Client: The target is a DUF86 domain-containing protein from the Parcubacteria group, and the site is a helical surface with an adjoining loop.

Target sequence: MKKSSSKRDYRDFLIDIAFSAEQAEKFIEGFTFESFSQDEKTKYAVIRALEIIGEAVKNVPQKFKNERKEIPWKDMADLRNELIHEYFGVNAKVVWKALKNDIPNIRDKMSKLLKELKINKLI

Starting minibinder, 80 residues: QKPLTQEEIEDDMYLQMVANEIFKAIDKYLNGGRDPALKKFILAAIEKFFKEYNQMKNSSPELRRQAGELRKAYAELKAQ

Computed backbone of the complex, before any changes:
């Protein structure tokens, strides 16, 4: 059962990655870069979603990552590094690039992974 | 615990990010020269955070954890 720690613990982190990627896309539905750059709440919410992805990926075992090399694990970790050194200064262009260049692939790959692992139904 | 609505999820993640930025500013203050202007900025930011946080009906466990830490930090900075 998932009540013990080891292998089943990282399934929650996989869910966090998938959920946060999906939410980041939902947050910006209907936005252009210009409208995104003017909306502080949306920018901050997206940045948090990206940070959650980067934090969660650190908790996925390296052995599992080595078995699933089609998943862009490094791109996920790099999301956090790109954002980590700002406070109250949000570079909308950097964030928008991640949303357009990285997030769709992450969402797609994680959706497929969760289906293969049958996680979407939670047992 | 009932699920958050789409709007509540966005508000929750927004405030989580605000809290994270405040924690970075606190670290800079404590590890730097304790700049009085930075302290004033931090105190005002925490006050603004709680004005918005206190309006939320539902929040994630992570946001609640961050709010607790911000309450402690605020009290400590005020006591200086």
């Amino acid at each position: 059962m998932k009540k013990s720690s080891s292998k089943r613990d990282y399934r929650d982190f996989l869910i966090d990655i998938a959920f946060s990627a999906e939410q980041a896309e939902k947050f910006i539905e209907g936005f252009t870069f210009e409208s995104f750059s003017q909306d502080e709440k949306t920018k901050y919410a997206v940045i948090r979603a990206l940070e959650i992805i980067g934090e969660a990926v650190k908790n996925v075992p390296q052995k599992f990552k080595n078995e699933r090399k089609e998943i862009p694990w490094k791109d996920m970790a790099d999301l956090r590094n790109e954002l980590i050194h700002e406070y109250f200064g949000v570079n909308a262009k950097v964030v928008w690039k991640a949303l357009k260049n990285d997030i769709p692939n992450i969402r797609d790959k994680m959706s497929k992974l969760l289906k293969e692992l049958k996680i979407n139904k939670l047992i | 615990q009932k699920p958050l609505t789409q709007e509540e999820i966005e508000d929750d993640m927004y405030l989580q990010m605000v809290a994270n930025e405040i924690f970075k500013a606190i670290d800079k203050y404590l590890n730097g020269g304790r700049d009085p202007a930075l302290k004033k900025f931090i105190l005002a930011a925490i006050e603004k955070f709680f004005k918005e946080y206190n309006q939320m009906k539902n929040s994630s466990p992570e946001l609640r954890r961050q709010a607790g830490e911000l309450r402690k930090a605020y009290a400590e900075l005020k006591a200086q």

How do they meet?

Consultant: All structures and binding effects here come from computation, not measurement. The binder's first helix lies across the site. Its early turns cover target Phe19 and Phe27, its middle crosses target Lys41, Tyr44 and Arg48, and its far end reaches the target loop at Tyr87 and Phe88. Each trial changes the parent, meaning the best binder so far, and is compared with it.

Client: What does Val18→Trp do to predicted affinity?

Consultant: Lowers it. Tryptophan rests against target Tyr44 as valine does, but binder Ala25 and Lys28 lose touch with target Tyr87. The bulky ring may nudge the helix away from the loop.

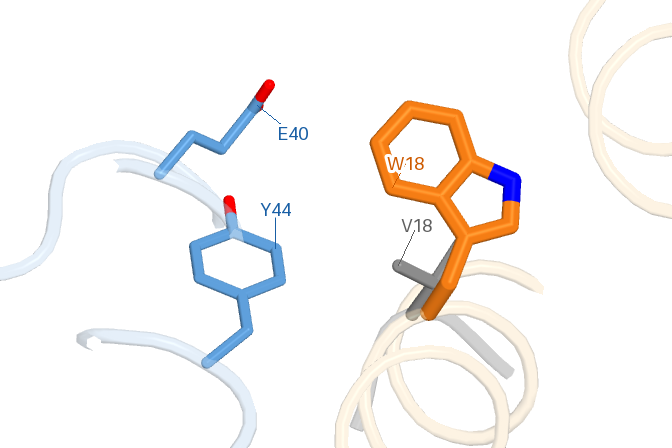
Val18→Trp, with the old side chain gray, the new one orange, and target Glu40 and Tyr44 blue. Throughout, dashed lines are the polar contacts of just the one model drawn; the description keeps to bonds found in a majority of the models.

Client: Any binding penalty from Ile22→Glu/Ala25→Glu?

Consultant: None predicted, and no bonus either, so the parent stays. Position 22 leaves target Phe88, and Glu25 only grazes the loop. Hydrogen bonds to target Glu51 and the Phe88 backbone also go, as does binder Lys28's contact with target Tyr87. The contacts don't explain why these losses are tolerated.

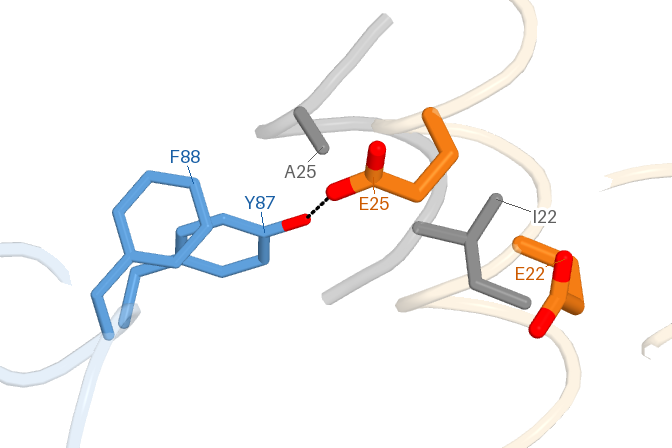
Ile22→Glu/Ala25→Glu beside target Tyr87 and Phe88.

Client: Does Gln6→Ala/Ile9→Thr weaken binding?

Consultant: Yes, severely, in the prediction. In the parent, Gln6 hydrogen-bonds to target Gln23, while Ile9 nestles against target Phe19, Gln23 and Phe27. The variant cannot be placed reliably. Losing the amide or putting a smaller, polar residue against the aromatic rings could each be responsible.

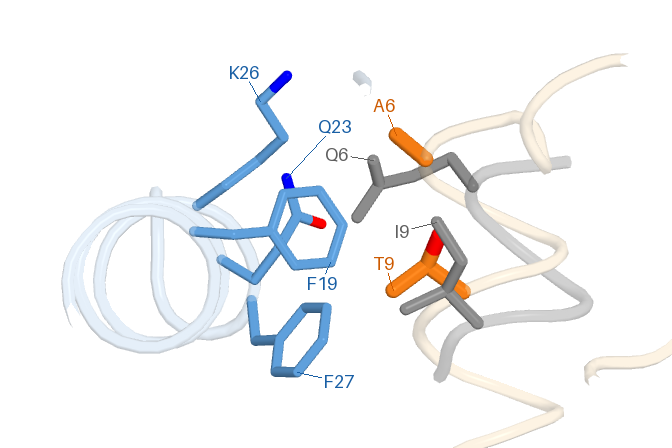
Gln6→Ala/Ile9→Thr near target Phe19, Gln23 and Phe27.

Client: How does Asn20→Tyr/Lys28→Trp affect affinity?

Consultant: Predicted affinity falls. Binder Asn20's hydrogen bond to target Glu51 and binder Lys28's contact with target Tyr87 disappear. Neither new ring finds a lasting partner, so the added bulk apparently offers nothing in return.

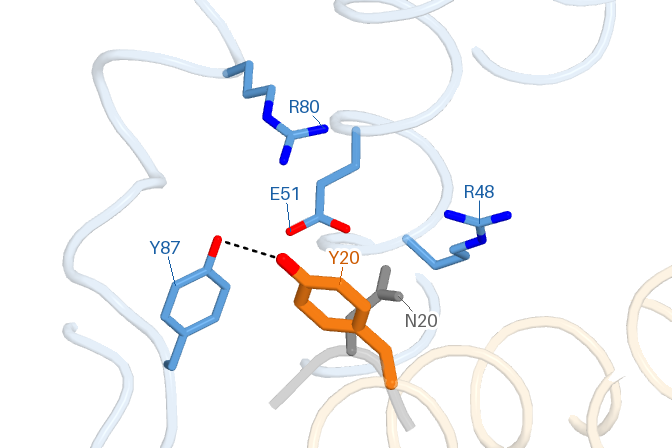
Asn20→Tyr among target Arg48, Glu51, Arg80 and Tyr87.

Client: Any penalty from Glu10→Asp?

Consultant: Yes, a large predicted penalty. Binder Glu10 lies along target Phe27 and Lys41 and hydrogen-bonds to target Thr42, whereas the variant has no dependable binding position. Aspartate keeps the charge but is one carbon shorter and less suited to helices, suggesting that charge alone is insufficient.

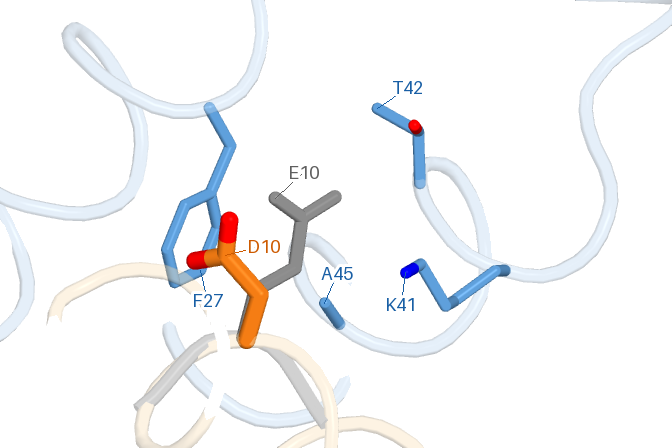
Glu10→Asp laid onto the parent's pose, near target Phe27, Lys41 and Thr42.

Client: Does Gln6→Lys/Ile9→Val weaken binding?

Consultant: Yes, it is predicted to. The binder's placement becomes uncertain. Valine stays hydrophobic but offers less surface to target Phe19 and Phe27, and lysine may not reproduce the hydrogen bond to target Gln23. Their effects cannot be separated.

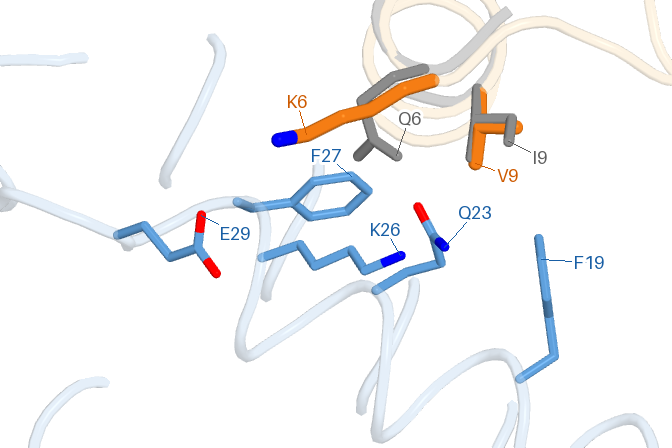
Gln6→Lys/Ile9→Val near target Phe19, Gln23, Lys26 and Phe27.

Client: What does Met17→Trp/Ala45→Met in the binder do to affinity?

Consultant: Nothing meaningful; computed affinity holds steady, and the parent stays. Met17 touches target Tyr44, Ile47 and Glu51, while tryptophan keeps only Tyr44. Binder position 45 loses its faint touch on target Phe88, and binder Val18 and Asn20 lose their contacts too. The large ring may compensate, but the contacts don't establish that.

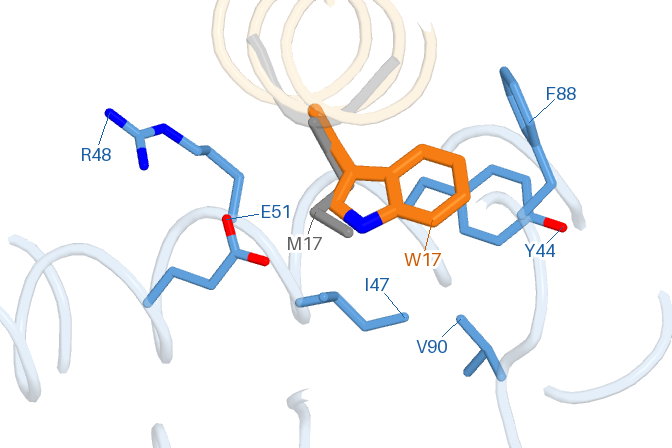
Met17→Trp among target Tyr44, Ile47, Arg48 and Glu51.

Client: Is there a binding cost to Ile9→His?

Consultant: Yes, a steep one is predicted. No trustworthy arrangement emerges to replace isoleucine's fit against target Phe19, Gln23 and Phe27. This change isolates position 9, and suggests that a flat, polar ring is a poor substitute for a branched hydrocarbon on this patch.

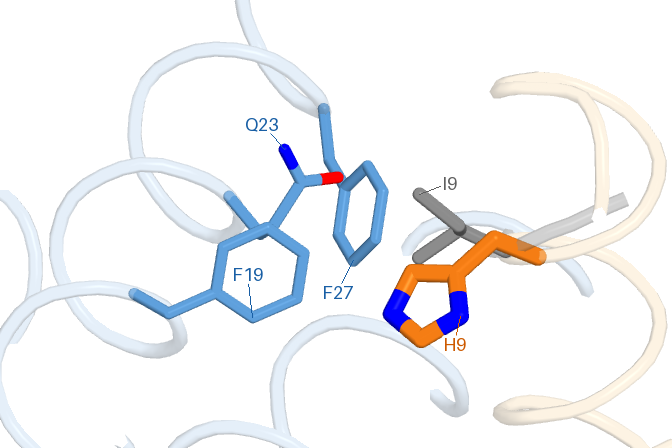
Ile9→His facing target Phe19, Gln23 and Phe27.

Client: Does Tyr14→Phe/Gln16→Val weaken binding?

Consultant: Yes, modelled binding drops sharply. The parent's Tyr14 leans on target Lys41 and Tyr44, and its Gln16 hydrogen-bonds to target Arg48. Both changes remove polar groups, but with the variant's position unresolved, neither can be singled out.

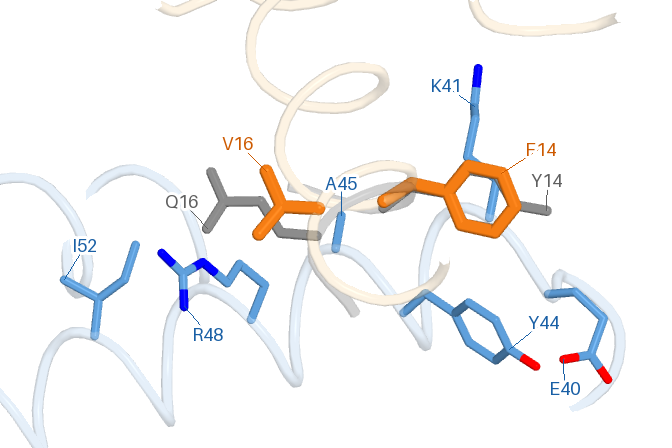
Tyr14→Phe/Gln16→Val near target Lys41, Tyr44 and Arg48.

Client: What happens to affinity with Tyr14→Phe/Glu62→Asp?

Consultant: It is predicted to fall a long way. Again the binder has no reliable placement. Its Glu62 only brushes target Arg48 in the parent, so suspicion falls on Tyr14→Phe, shared with the previous trial. The hydroxyl may matter, though that change is not isolated and the parent shows no hydrogen bond from it to the target.

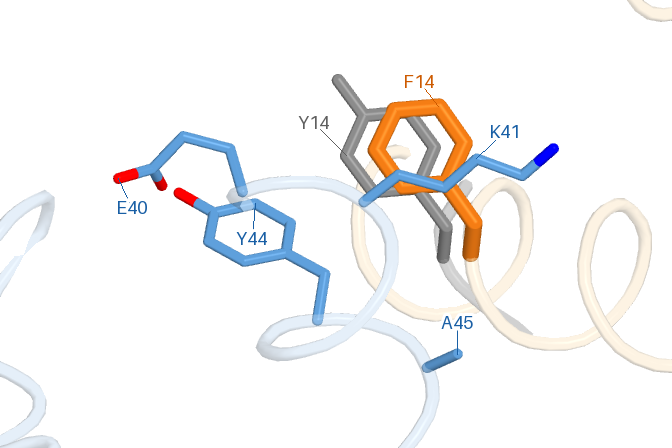
Tyr14→Phe beside target Glu40, Lys41, Tyr44 and Ala45.

Client: Any binding penalty from Gln16→His?

Consultant: None; it's a predicted bonus, and this becomes the parent. Like glutamine, histidine lies against target Arg48 and hydrogen-bonds to it. Its ring may suit arginine's flat charged group, but the contacts don't explain the gain. In fact, binder Ile9 loses target Phe27, binder Met13 loses target Phe19, and binder Glu10 loses its bond to target Thr42.

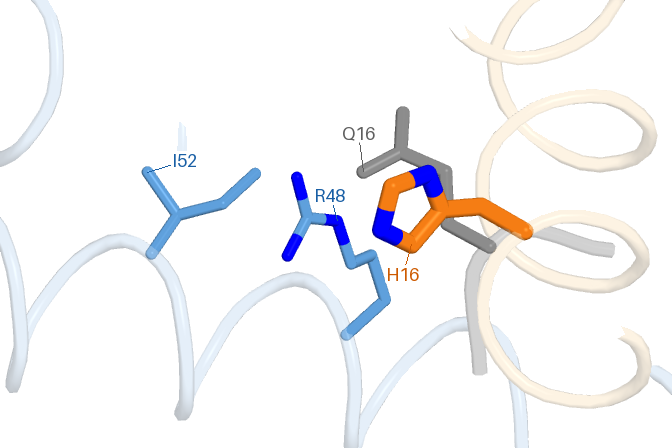
Gln16→His beside target Arg48 and Ile52.

Client: With His16 in place, does Gln6→Asp/Glu10→Thr weaken binding?

Consultant: Yes, greatly, by prediction. The parent's Gln6 bonds to target Gln23 and its Glu10 rests on target Phe27 and Lys41. Both replacements are shorter and may not reach, though the variant's structure is too uncertain to confirm that.

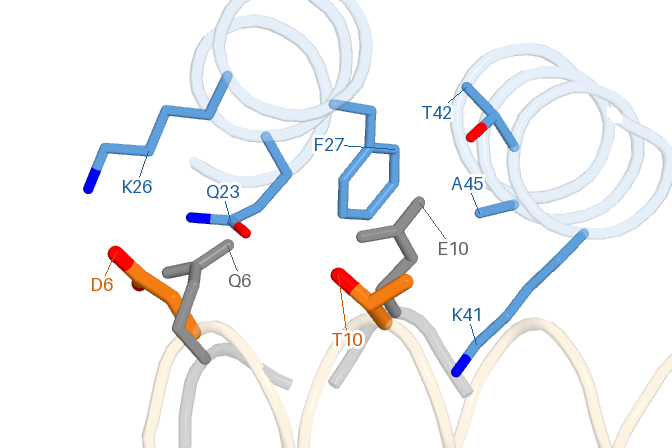
Gln6→Asp/Glu10→Thr near target Gln23, Phe27 and Lys41.

Client: What does Glu10→Pro do to affinity?

Consultant: It cuts predicted affinity drastically, leaving no credible bound arrangement. Proline lacks glutamate's reach toward target Phe27 and Lys41, and it cannot donate a helical backbone hydrogen bond. As with aspartate, both length and helix stability could contribute.

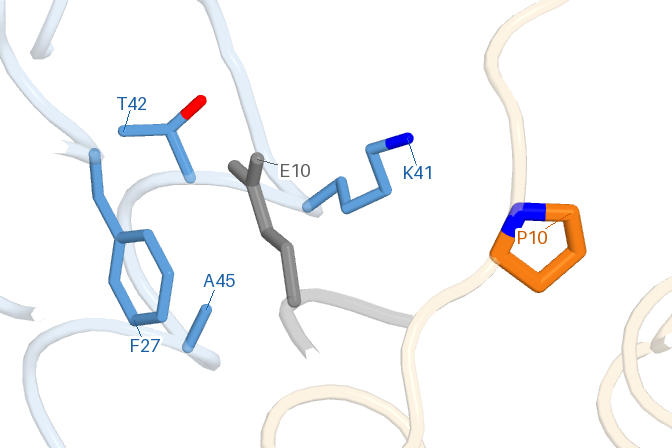
Glu10→Pro laid onto the parent's pose, near target Phe27, Lys41 and Thr42.

Client: Any penalty from Asp11→Gly/Glu21→Asp?

Consultant: Yes, a computed penalty. Glycine gives up binder Asp11's salt bridge to target Lys41. Position 21 trades contact with target Ile84 and Phe88, including a backbone hydrogen bond, for hydrogen bonds to target Tyr44 and Tyr87. The new bonds apparently don't cover the combined losses.

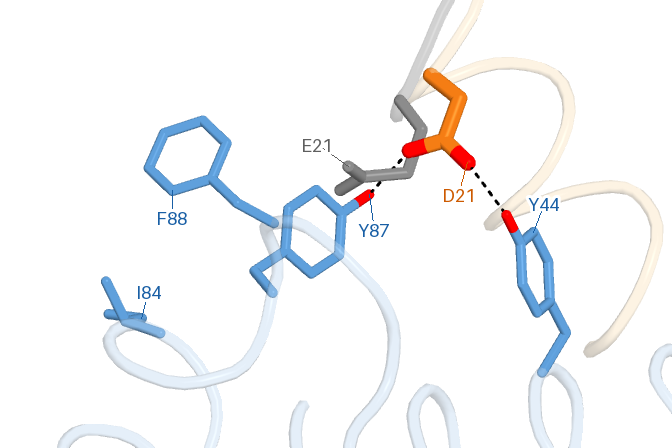
Glu21→Asp among target Tyr44, Ile84, Tyr87 and Phe88.

Client: Does Met17→Gly/Lys57→Glu weaken binding?

Consultant: No, it greatly strengthens predicted binding, and both changes join His16 in the parent. Methionine presses against target Tyr44, Ile47, Arg48 and Glu51, whereas glycine merely skims Tyr44 and Arg48. Binder Val18 now reaches target Phe88, and binder Asn20 bonds to target Glu51, although binder Glu21 comes close to that same negative charge.

Removing the side chain may let the helix settle differently, but the earlier tolerance of tryptophan argues against a simple size rule. Binder position 57, in a loop, has no lasting target contact before or after, yet its charge reversal could act indirectly. Neither change earns the credit alone.

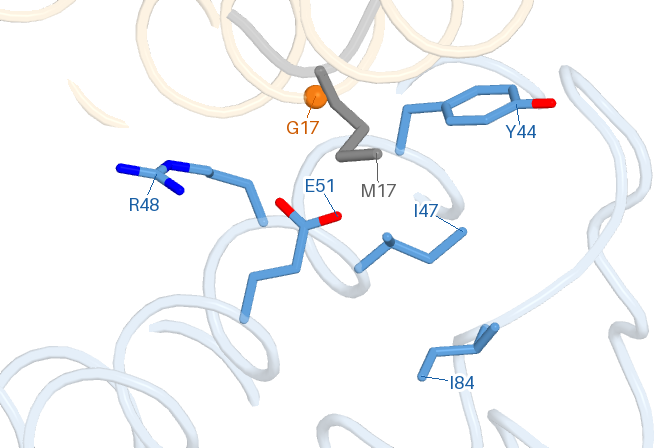
Met17→Gly facing target Tyr44, Ile47, Arg48 and Glu51.

Client: What does the reversal His16→Gln do to affinity now?

Consultant: Nothing meaningful is predicted, so His16 stays. In this parent, histidine touches target Arg48 without a hydrogen bond, and glutamine restores the bond while keeping the contact. Histidine's earlier advantage seems to depend on the surrounding sequence.

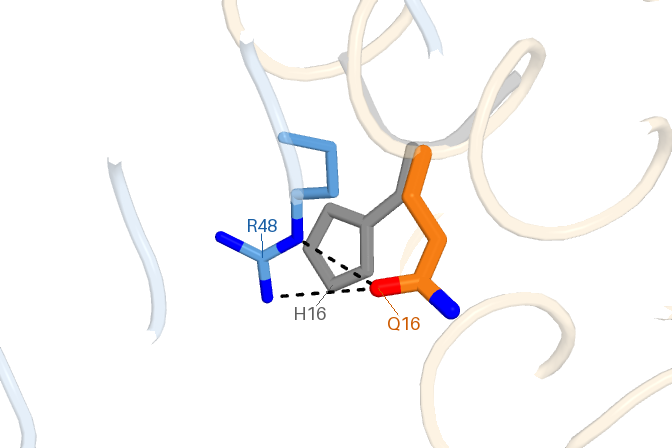
His16→Gln beside target Arg48.

Client: Any binding penalty from His16→Gln/Asn20→Asp?

Consultant: Yes, a penalty is expected. Since Gln16 alone is neutral, Asp20 is the likely cause. It gains a salt bridge to target Arg48 but replaces a hydrogen bond to target Glu51 with neighboring negative charges. That repulsion may outweigh even the gains elsewhere: a hydrogen bond from binder Glu10 to target Thr42, and salt bridges from binder Lys24 and Glu62 to target Glu51 and Arg48, respectively.

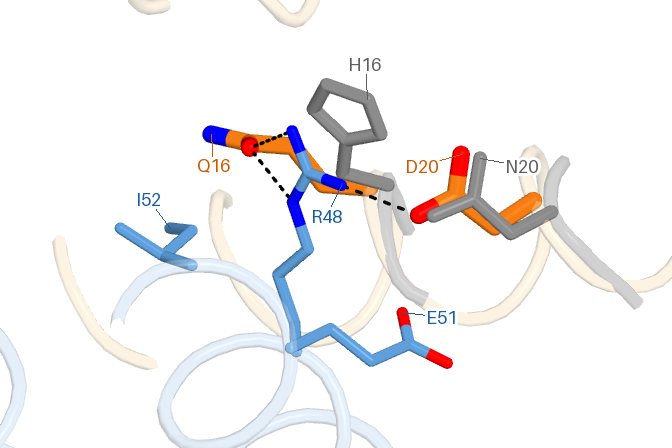
His16→Gln/Asn20→Asp near target Arg48, Glu51 and Ile52.

Client: Does Glu21→Gln weaken binding?

Consultant: Yes, the predicted loss is large. Glutamine removes the like charge near target Glu51 and still touches the loop, but loses the hydrogen bond to target Phe88's backbone. Binder Val18, Lys28 and Phe41 also lose contacts with target Phe88, Glu86 and Tyr87, respectively. Together with the aspartate variant, this suggests that holding the loop takes both a carboxylate and glutamate's length.

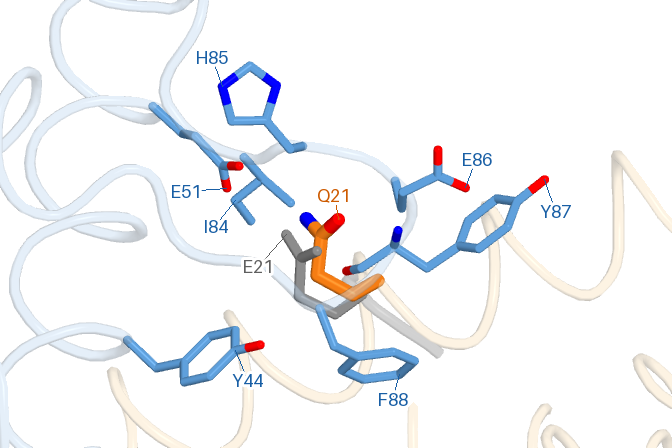
Glu21→Gln among target Tyr44, Glu51, Ile84, Tyr87 and Phe88.

Client: What does Asn54→Asp do to affinity?

Consultant: Modelled affinity holds steady, and the change is not kept. This position in the binder's second helix makes no sustained target contact with either side chain, which probably explains the indifference.

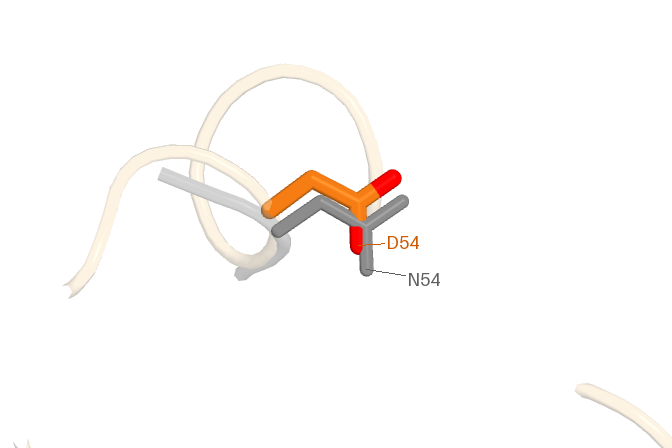
Asn54→Asp, with no target residue close enough to be drawn.

Client: Which design comes out best overall?

Consultant: The one carrying Gln16→His/Met17→Gly/Lys57→Glu. It is predicted to bind far better than the starting design, with a confidently modelled interface.

Final sequence: QKPLTQEEIEDDMYLHGVANEIFKAIDKYLNGGRDPALKKFILAAIEKFFKEYNQMENSSPELRRQAGELRKAYAELKAQ

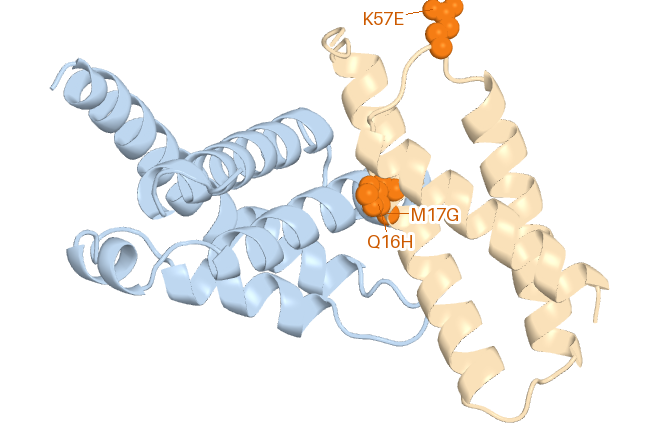
The final complex, with the target pale blue, the binder pale orange, and the changes Gln16→His/Met17→Gly/Lys57→Glu as orange spheres.

Client: So what does this target want from a binder?

Consultant: The predictions favor a helix held at both ends of the site. At one end, they favor hydrophobic Ile9 against target Phe19 and Phe27, and long Glu10 along target Phe27 and Lys41. At the other, they favor Glu21 bonding to the backbone of target Phe88, with binder Val18 and Phe41 against the loop's aromatic rings.

In between, they favor histidine or glutamine at binder position 16 beside target Arg48, and neutral Asn20 facing target Glu51. Binder Gln6, Asp11, Tyr14 and Lys28 look worth keeping, though the evidence comes from paired changes. Binder Met13 covers target Phe27, Ala45 and Ala49 but is untested. Gly17 and Glu57 are favored as a pair.

In the binder, the predictions argue against polar residues at 9, shorter side chains or proline at 10, tryptophan at 18, a negative charge at 20, and removing the charge at 21. They reward side chains of suitable reach and chemistry more consistently than added bulk or extra salt bridges.